The nanobody covers a patch of bacterial 5-hydroxyisourate hydrolase where strands bearing leucines, histidines and an arginine meet loops bearing a glutamate and tyrosines.

Target sequence: MSVHVLNEQTGKPAPGVVVKLEKKQGNAWQPLNQATTDKDGRIKALWPDAPAAAGDYRVTFETGDYFAAHKQSSFFPEVPVVFHIDNTDEHYHVPLLLSQYGYSTYRGS

Starting nanobody: QLQLVESGGGLVQAGGSMRLSCAASRNIADLFVGWHRQAPGKQRELVAKIYGDGTEYADSVKGRFTISRDNTKNTVYLQMNSLKVEDTAVYYCAAYDHDDEEMYWGQGTQVTVSS

The two are predicted to dock like this:
């Protein structure tokens, strides 16, 4: 799976955003991976090396730290996005359109 | 590609109103479309955006500015009421196309609010 972060304030990619991937196990979230967006605001491969399984996943964009590193405030300290995967053979892409006061996400291509 | 052309800017007295228009070169009904502004010596900031029926505003303009669109004309509007001197800026129309994940910008229109 992959992610893309665009800074809507500037209209440019957001490099340096930490993204954490977790899988739901029972009532708890188990850490799977963590990576940082590149110069194009992307993480191309966020899946761990272990086999993926169907279920509920959470990606958390650490957007508060990103804005703080740019000496800006953010209403959201982080942006968690929960989604369900049935078919582990498909590619999943989670774009984030990010501002200091809001965000938009959707299943990308 | 997508081309955006702003119009409607100019000089207005504080407390006055003005409407900006952004004409798009193609259908924008499924795009995120917004208005940004850049005051002298300041960074560009998001002012308002619209996607579907949802809208979002910067705190500095809430209750004074209204974004809307007319999909039959491929046009987005910014109605600005109760204008303040600090609203003086170049206003840019911007659109985000989720298919190519690119941001498209107009050339900007100047709004000057005099006291």
């Amino acid at each position: 799976m992959s992610v893309h972060v665009l800074n809507e304030q500037t209209g440019k990619p957001a490099p340096g955003v930490v993204v954490k991937l977790e899988k739901k196990q029972g009532n708890a979230w188990q850490p799977l991976n963590q990576a940082t967006t590149d110069k194009d605001g992307r993480i191309k491969a966020l899946w761990p090396d272990a086999p993926a399984a169907a279920g509920d996943y959470r990606v958390t964009f650490e957007t508060g730290d990103y804005f703080a590193a740019h000496k800006q405030s953010s209403f959201f300290p982080e942006v968690p996005v929960v989604f369900h995967i049935d078919n582990t053979d498909e590619h999943y892409h989670v774009p984030l359109l990010l501002s200091q006061y809001g965000y938009s996400t959707y299943r990308g291509s | 590609q997508l081309q955006l052309v702003e119009s409607g800017g100019g000089l207005v007295q504080a407390g006055g109103s003005m409407r900006l228009s952004c004409a798009a070169s193609r259908n924008i009904a499924d795009l995120f479309v917004g208005w940004h502004r850049q005051a002298p010596g300041k960074q560009r900031e998001l002012v308002a955006k619209i996607y579907g029926d949802g809208t979002e505003y910067a705190d500095s303009v809430k209750g004074r500015f209204t974004i809307s669109r007319d999909n039959t004309k491929n046009t987005v509007y910014l109605q600005m009421n109760s204008l303040k001197v600090e609203d003086t800026a170049v206003y840019y129309c911007a659109a985000y196309d989720h298919d190519d994940e690119e941001m498209y910008w107009g050339q900007g229109t100047q709004v000057t609010v005099s006291s």

All structures and effects here are computational: a prediction of the interface, rather than an assay, decides each outcome. Numbering is sequential along each chain, not by an antibody scheme, and residues belong to the binder unless marked as the target's.

The starting design is the first baseline. Its CDR3 lies over the strands through Y96 and E101, while K49 in CDR2 pairs with target E8.

Computed for E101Q: much weaker binding to the target. In the baseline, E101 hydrogen-bonds to target H4 and H93 and forms a salt bridge with target R42. The variant has no reliable pose. Glutamine is nearly the same shape but neutral, which suggests that this site favors the carboxylate itself.

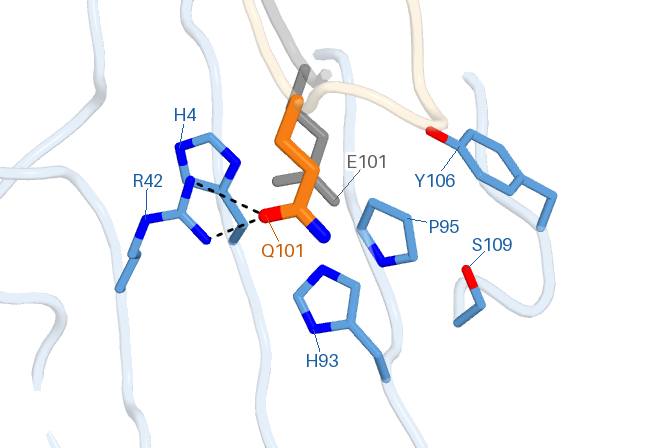
E101Q, with the old side chain gray, the new one orange, and target residues including H4, R42 and H93 blue. In every panel, a dashed line is a polar contact in that particular model; the description keeps to bonds found in a majority of the models.

It would seem that K49Y+E56A leaves predicted affinity far lower. In CDR2, tyrosine cannot replace the salt bridge from K49 to target E8, while E56 only grazes target S99. The lost charge pair is the likelier cause, but the mutations are not separated and the variant cannot be placed with confidence.

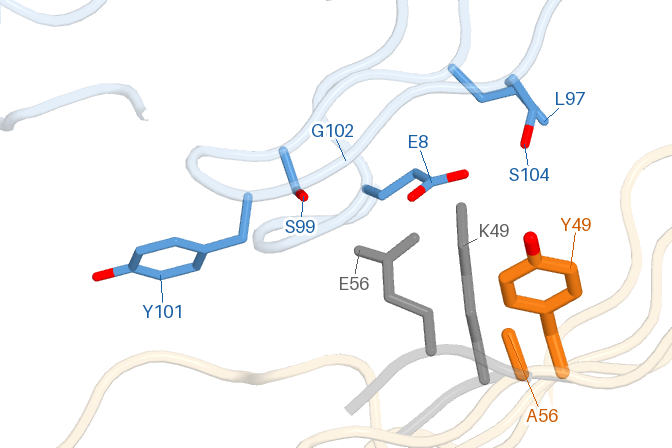
K49Y+E56A beside target E8, S99 and Y101.

Scoring of L31E places its predicted binding above the baseline. Neither leucine nor glutamate at this CDR1 position holds a steady contact with the target, and framework L46 stops touching target E8. The contacts do not explain the gain. L31E is carried forward.

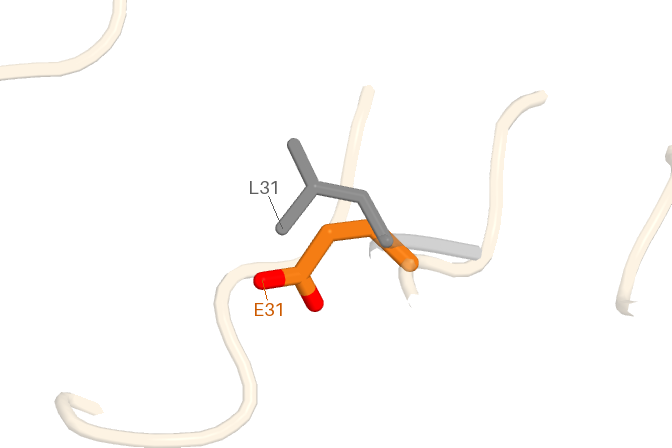
L31E, with no target residue near enough to draw.

Computed for Y96R+E101D: much weaker binding, with no dependable pose. Y96 rests against target L6, L97 and Y106 and hydrogen-bonds to the last, so arginine brings a charge to a largely nonpolar patch. Aspartate keeps the charge of E101 but has less reach toward the target histidines. Either change could be responsible.

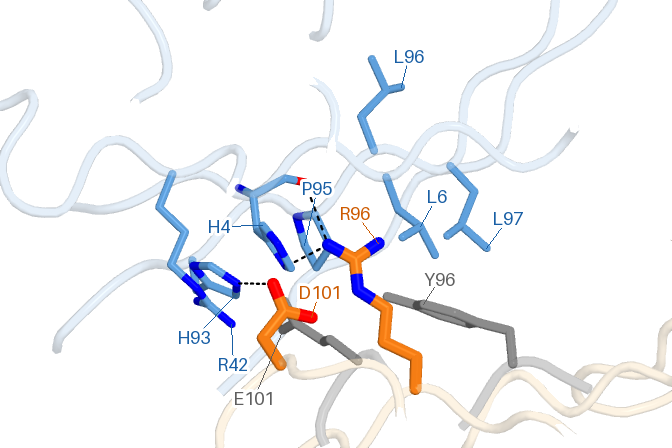
Y96R+E101D among target H4, L6, R42, H93 and L97.

E56H+E101H appears to leave modelled affinity far lower. Replacing E56 removes a negative charge near target E8, which should be harmless in principle. Replacing E101 removes the partner of target H4, H93 and R42, probably the costlier change. No convincing complex emerges.

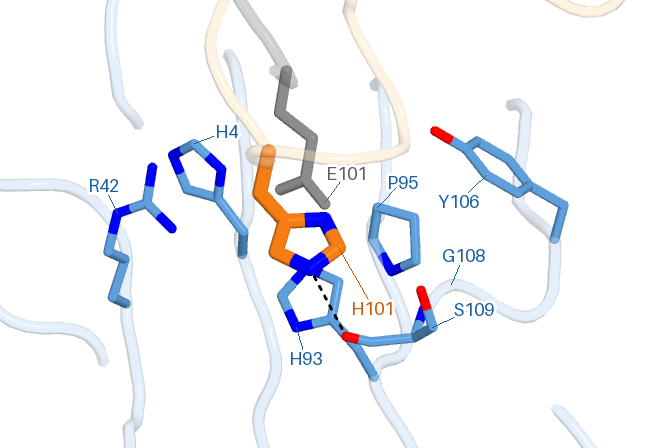
E101H near target H4, R42 and H93.

Scoring puts H98W+E101I far below the baseline in predicted binding. H98 in CDR3 lies against target Y106 and makes a backbone hydrogen bond to it. Tryptophan adds bulk there, while isoleucine offers none of the polar contacts of E101. With the pose uncertain, the effect of tryptophan alone stays unknown.

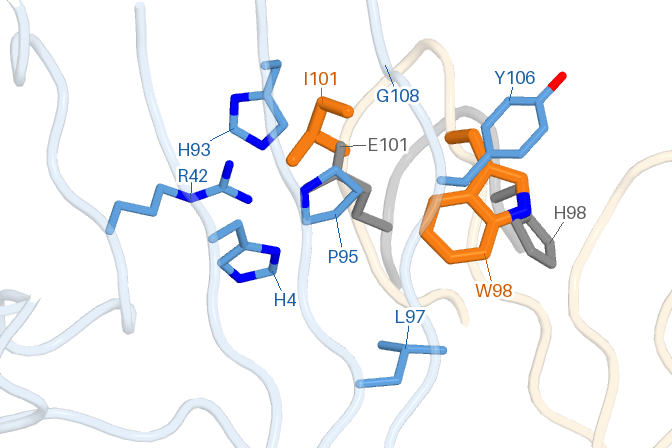
H98W+E101I with target H4, R42, H93 and Y106.

Computed for E56W+E101S: a large loss of binding. Tryptophan replaces the acid near target E8, and serine is uncharged and probably too short to span target H4 and H93 as E101 does. The variant finds no clear placement, and the two effects cannot be separated.

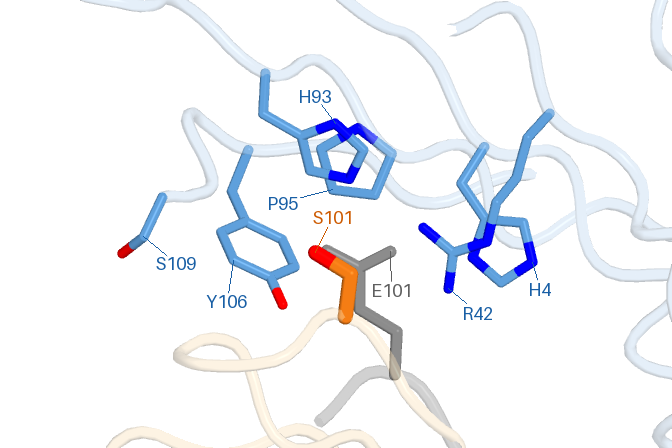
E101S facing target H4, R42 and H93.

It would seem that E101W alone leaves predicted affinity far lower. A large neutral ring replaces the acid that bonds to target H4, H93 and R42 and leans on target P95, and no trustworthy pose remains. Extra surface apparently cannot stand in for those polar contacts.

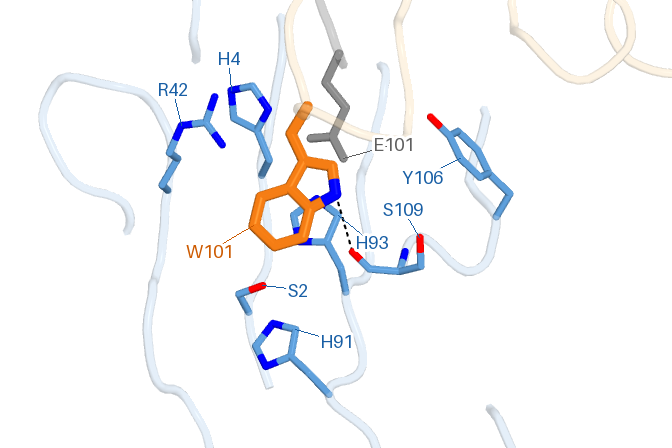
E101W near target H4, R42, H91 and H93.

Scoring of E56F+H98V places its modelled binding above the baseline. F56 makes no steady contact, but it removes the like charge near target E8. V98 keeps both the packing and the backbone hydrogen bond with target Y106, and M103 in CDR3 gains contact with target E8. Relief of repulsion is a plausible reason, though neither mutation is isolated. Both join L31E in the baseline.

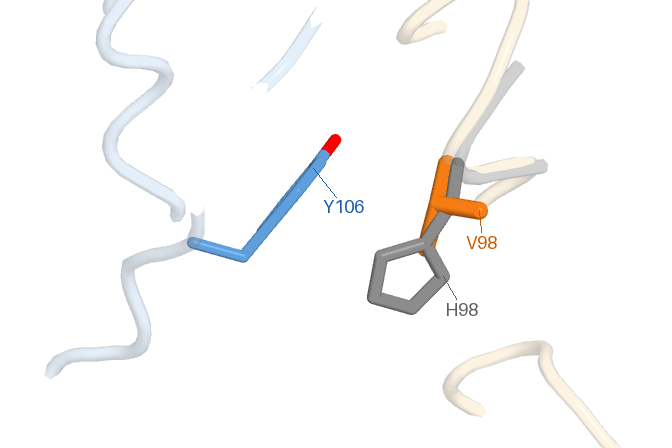
H98V beside target Y106.

Computed for D100L: essentially unaltered binding. Aspartate and leucine at this CDR3 position both merely brush target R42, and an added contact between M103 and target L6 brings no clear benefit. Unlike its neighbor E101, this acid seems dispensable. The baseline keeps D100.

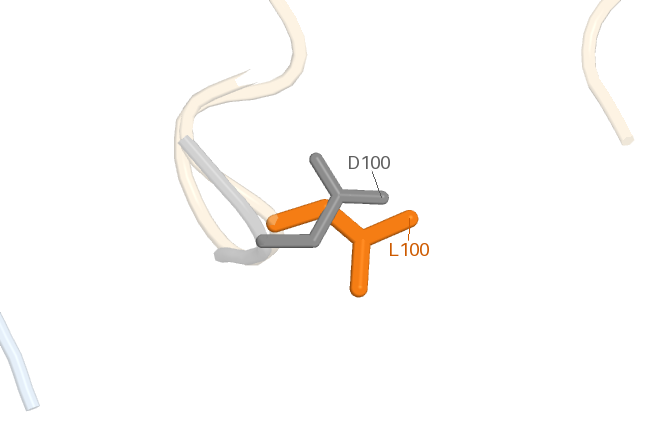
D100L, with no target residue within drawing distance.

F32H+V98H appears to leave predicted affinity higher. In CDR1, F32 sits against target L97 and S104; histidine keeps a ring on the leucine and hydrogen-bonds to the serine. The restored H98 holds target Y106 as valine does. Elsewhere, M103 gains target L6, and E101 loses its salt bridge with target R42. The new hydrogen bond may explain the improvement, but the mutations arrive together. Both are carried forward.

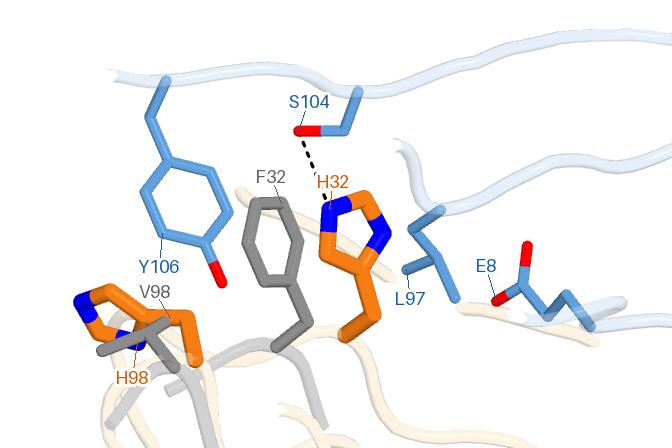
F32H+V98H with target L97, S104 and Y106.

Scoring of F56M places its predicted binding level with the baseline. F56 by now rests on target Y101, in a loop, and methionine does the same. A flexible nonpolar chain seems to serve as well as an aromatic ring here. F56 stays.

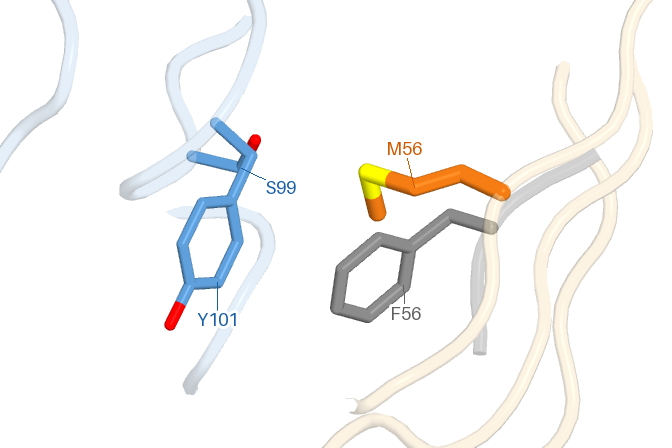
F56M next to target S99 and Y101.

Computed for E101W on this newer baseline: much weaker binding. Tryptophan touches target H93 but gives up the hydrogen bonds to target H4 and H93 and the contact with target P95. M103 also loses target E8, and a new salt bridge from E102 to target R42 does not compensate. Since E101 already lacks that bridge in this baseline, its value probably lies largely in bonding to the histidines.

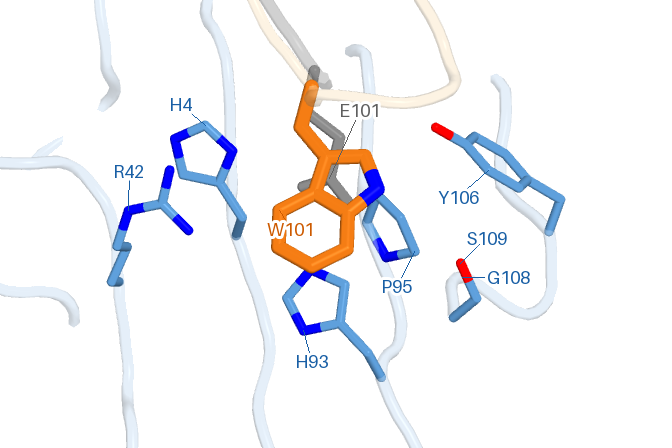
E101W among target H4, R42, H93 and P95.

It would seem that F56N+Y96D leaves expected affinity far lower. Two aromatic residues become small and polar: F56, which covers target Y101, and Y96, which covers target L6, L97 and Y106. A carboxylate beside those leucines is probably costly, but the pose is unresolved and the loss cannot be assigned to one mutation.

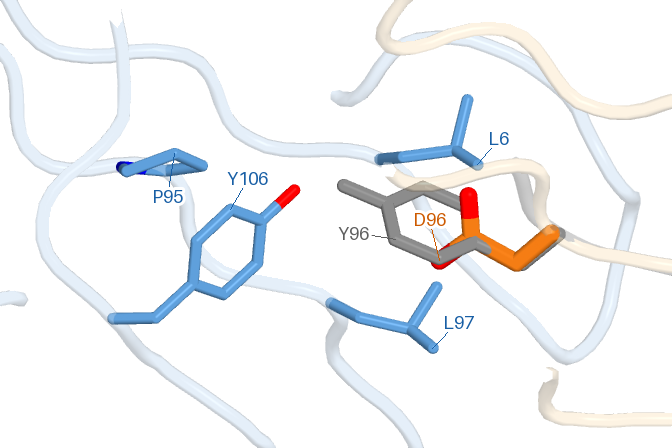
Y96D laid onto the earlier design's pose, with target L6, P95, L97 and Y106.

Scoring sets E101T+M103Q far below the baseline in modelled binding. Threonine lacks the reach and charge that E101 brings to target H4 and H93. Glutamine puts a polar amide where M103 nestles against target L6, E8 and G11. No credible pose results, and because changing E101 alone can cost as much, this says little about M103.

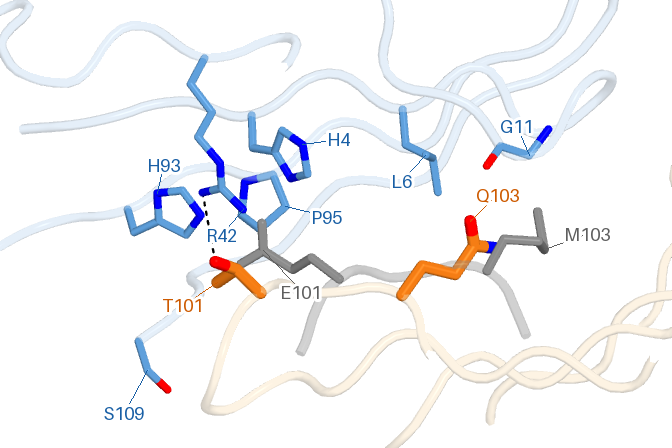
E101T+M103Q with target H4, L6, G11 and H93.

Computed for H32Y+F56I: much weaker binding to the target. Tyrosine contacts target L97 and S104, as the original phenylalanine does, but lacks the hydrogen bond that H32 makes to the serine. The shorter, branched isoleucine loses the contact with target Y101. Both losses may contribute, and the baseline stands.

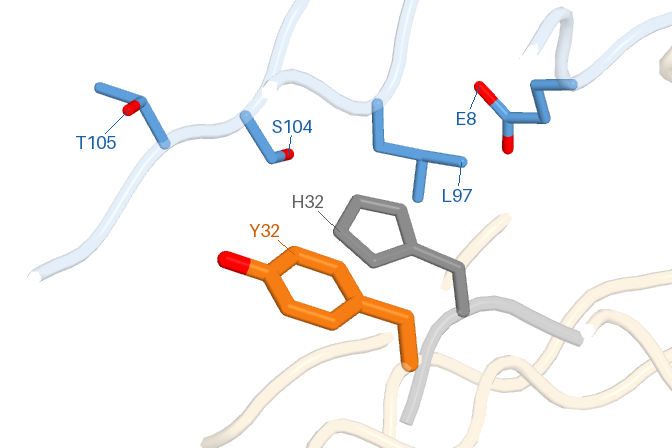
H32Y beside target E8, L97 and S104.

The best design is the start plus L31E+F32H+E56F. Its predicted binding is far better than that of the start, and its interface is modelled with moderate confidence.

Final nanobody: QLQLVESGGGLVQAGGSMRLSCAASRNIADEHVGWHRQAPGKQRELVAKIYGDGTFYADSVKGRFTISRDNTKNTVYLQMNSLKVEDTAVYYCAAYDHDDEEMYWGQGTQVTVSS

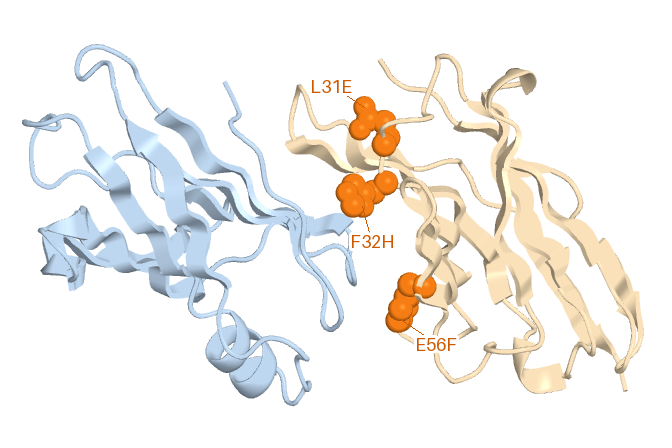
The whole final complex, with the target pale blue, the binder pale orange, and side chains that differ from the start as orange spheres.

The predictions favor, above all, a glutamate at binder position 101 that hydrogen-bonds to target H4 and H93. Every variant that replaces it fares far worse, even with glutamine. They also favor keeping Y96 over target L6, L97 and Y106, and K49 paired with target E8, although the evidence for both comes from double mutations. M103 adds packing, and framework H36 hydrogen-bonds to the backbone of target E8 and Q9.

Around this core, the preferred design has a compact polar ring at position 32 that meets both target L97 and S104, and a sizeable nonpolar side chain at 56, phenylalanine or methionine, against target Y101. Histidine and valine at 98 both keep the contacts with target Y106. Position 100 tolerates leucine, and glutamate at 31 helps for no evident structural reason. The predictions argue against replacing E101 and, more tentatively, against a charge at 96, losing the positive charge at 49, or an acid at 56 near target E8.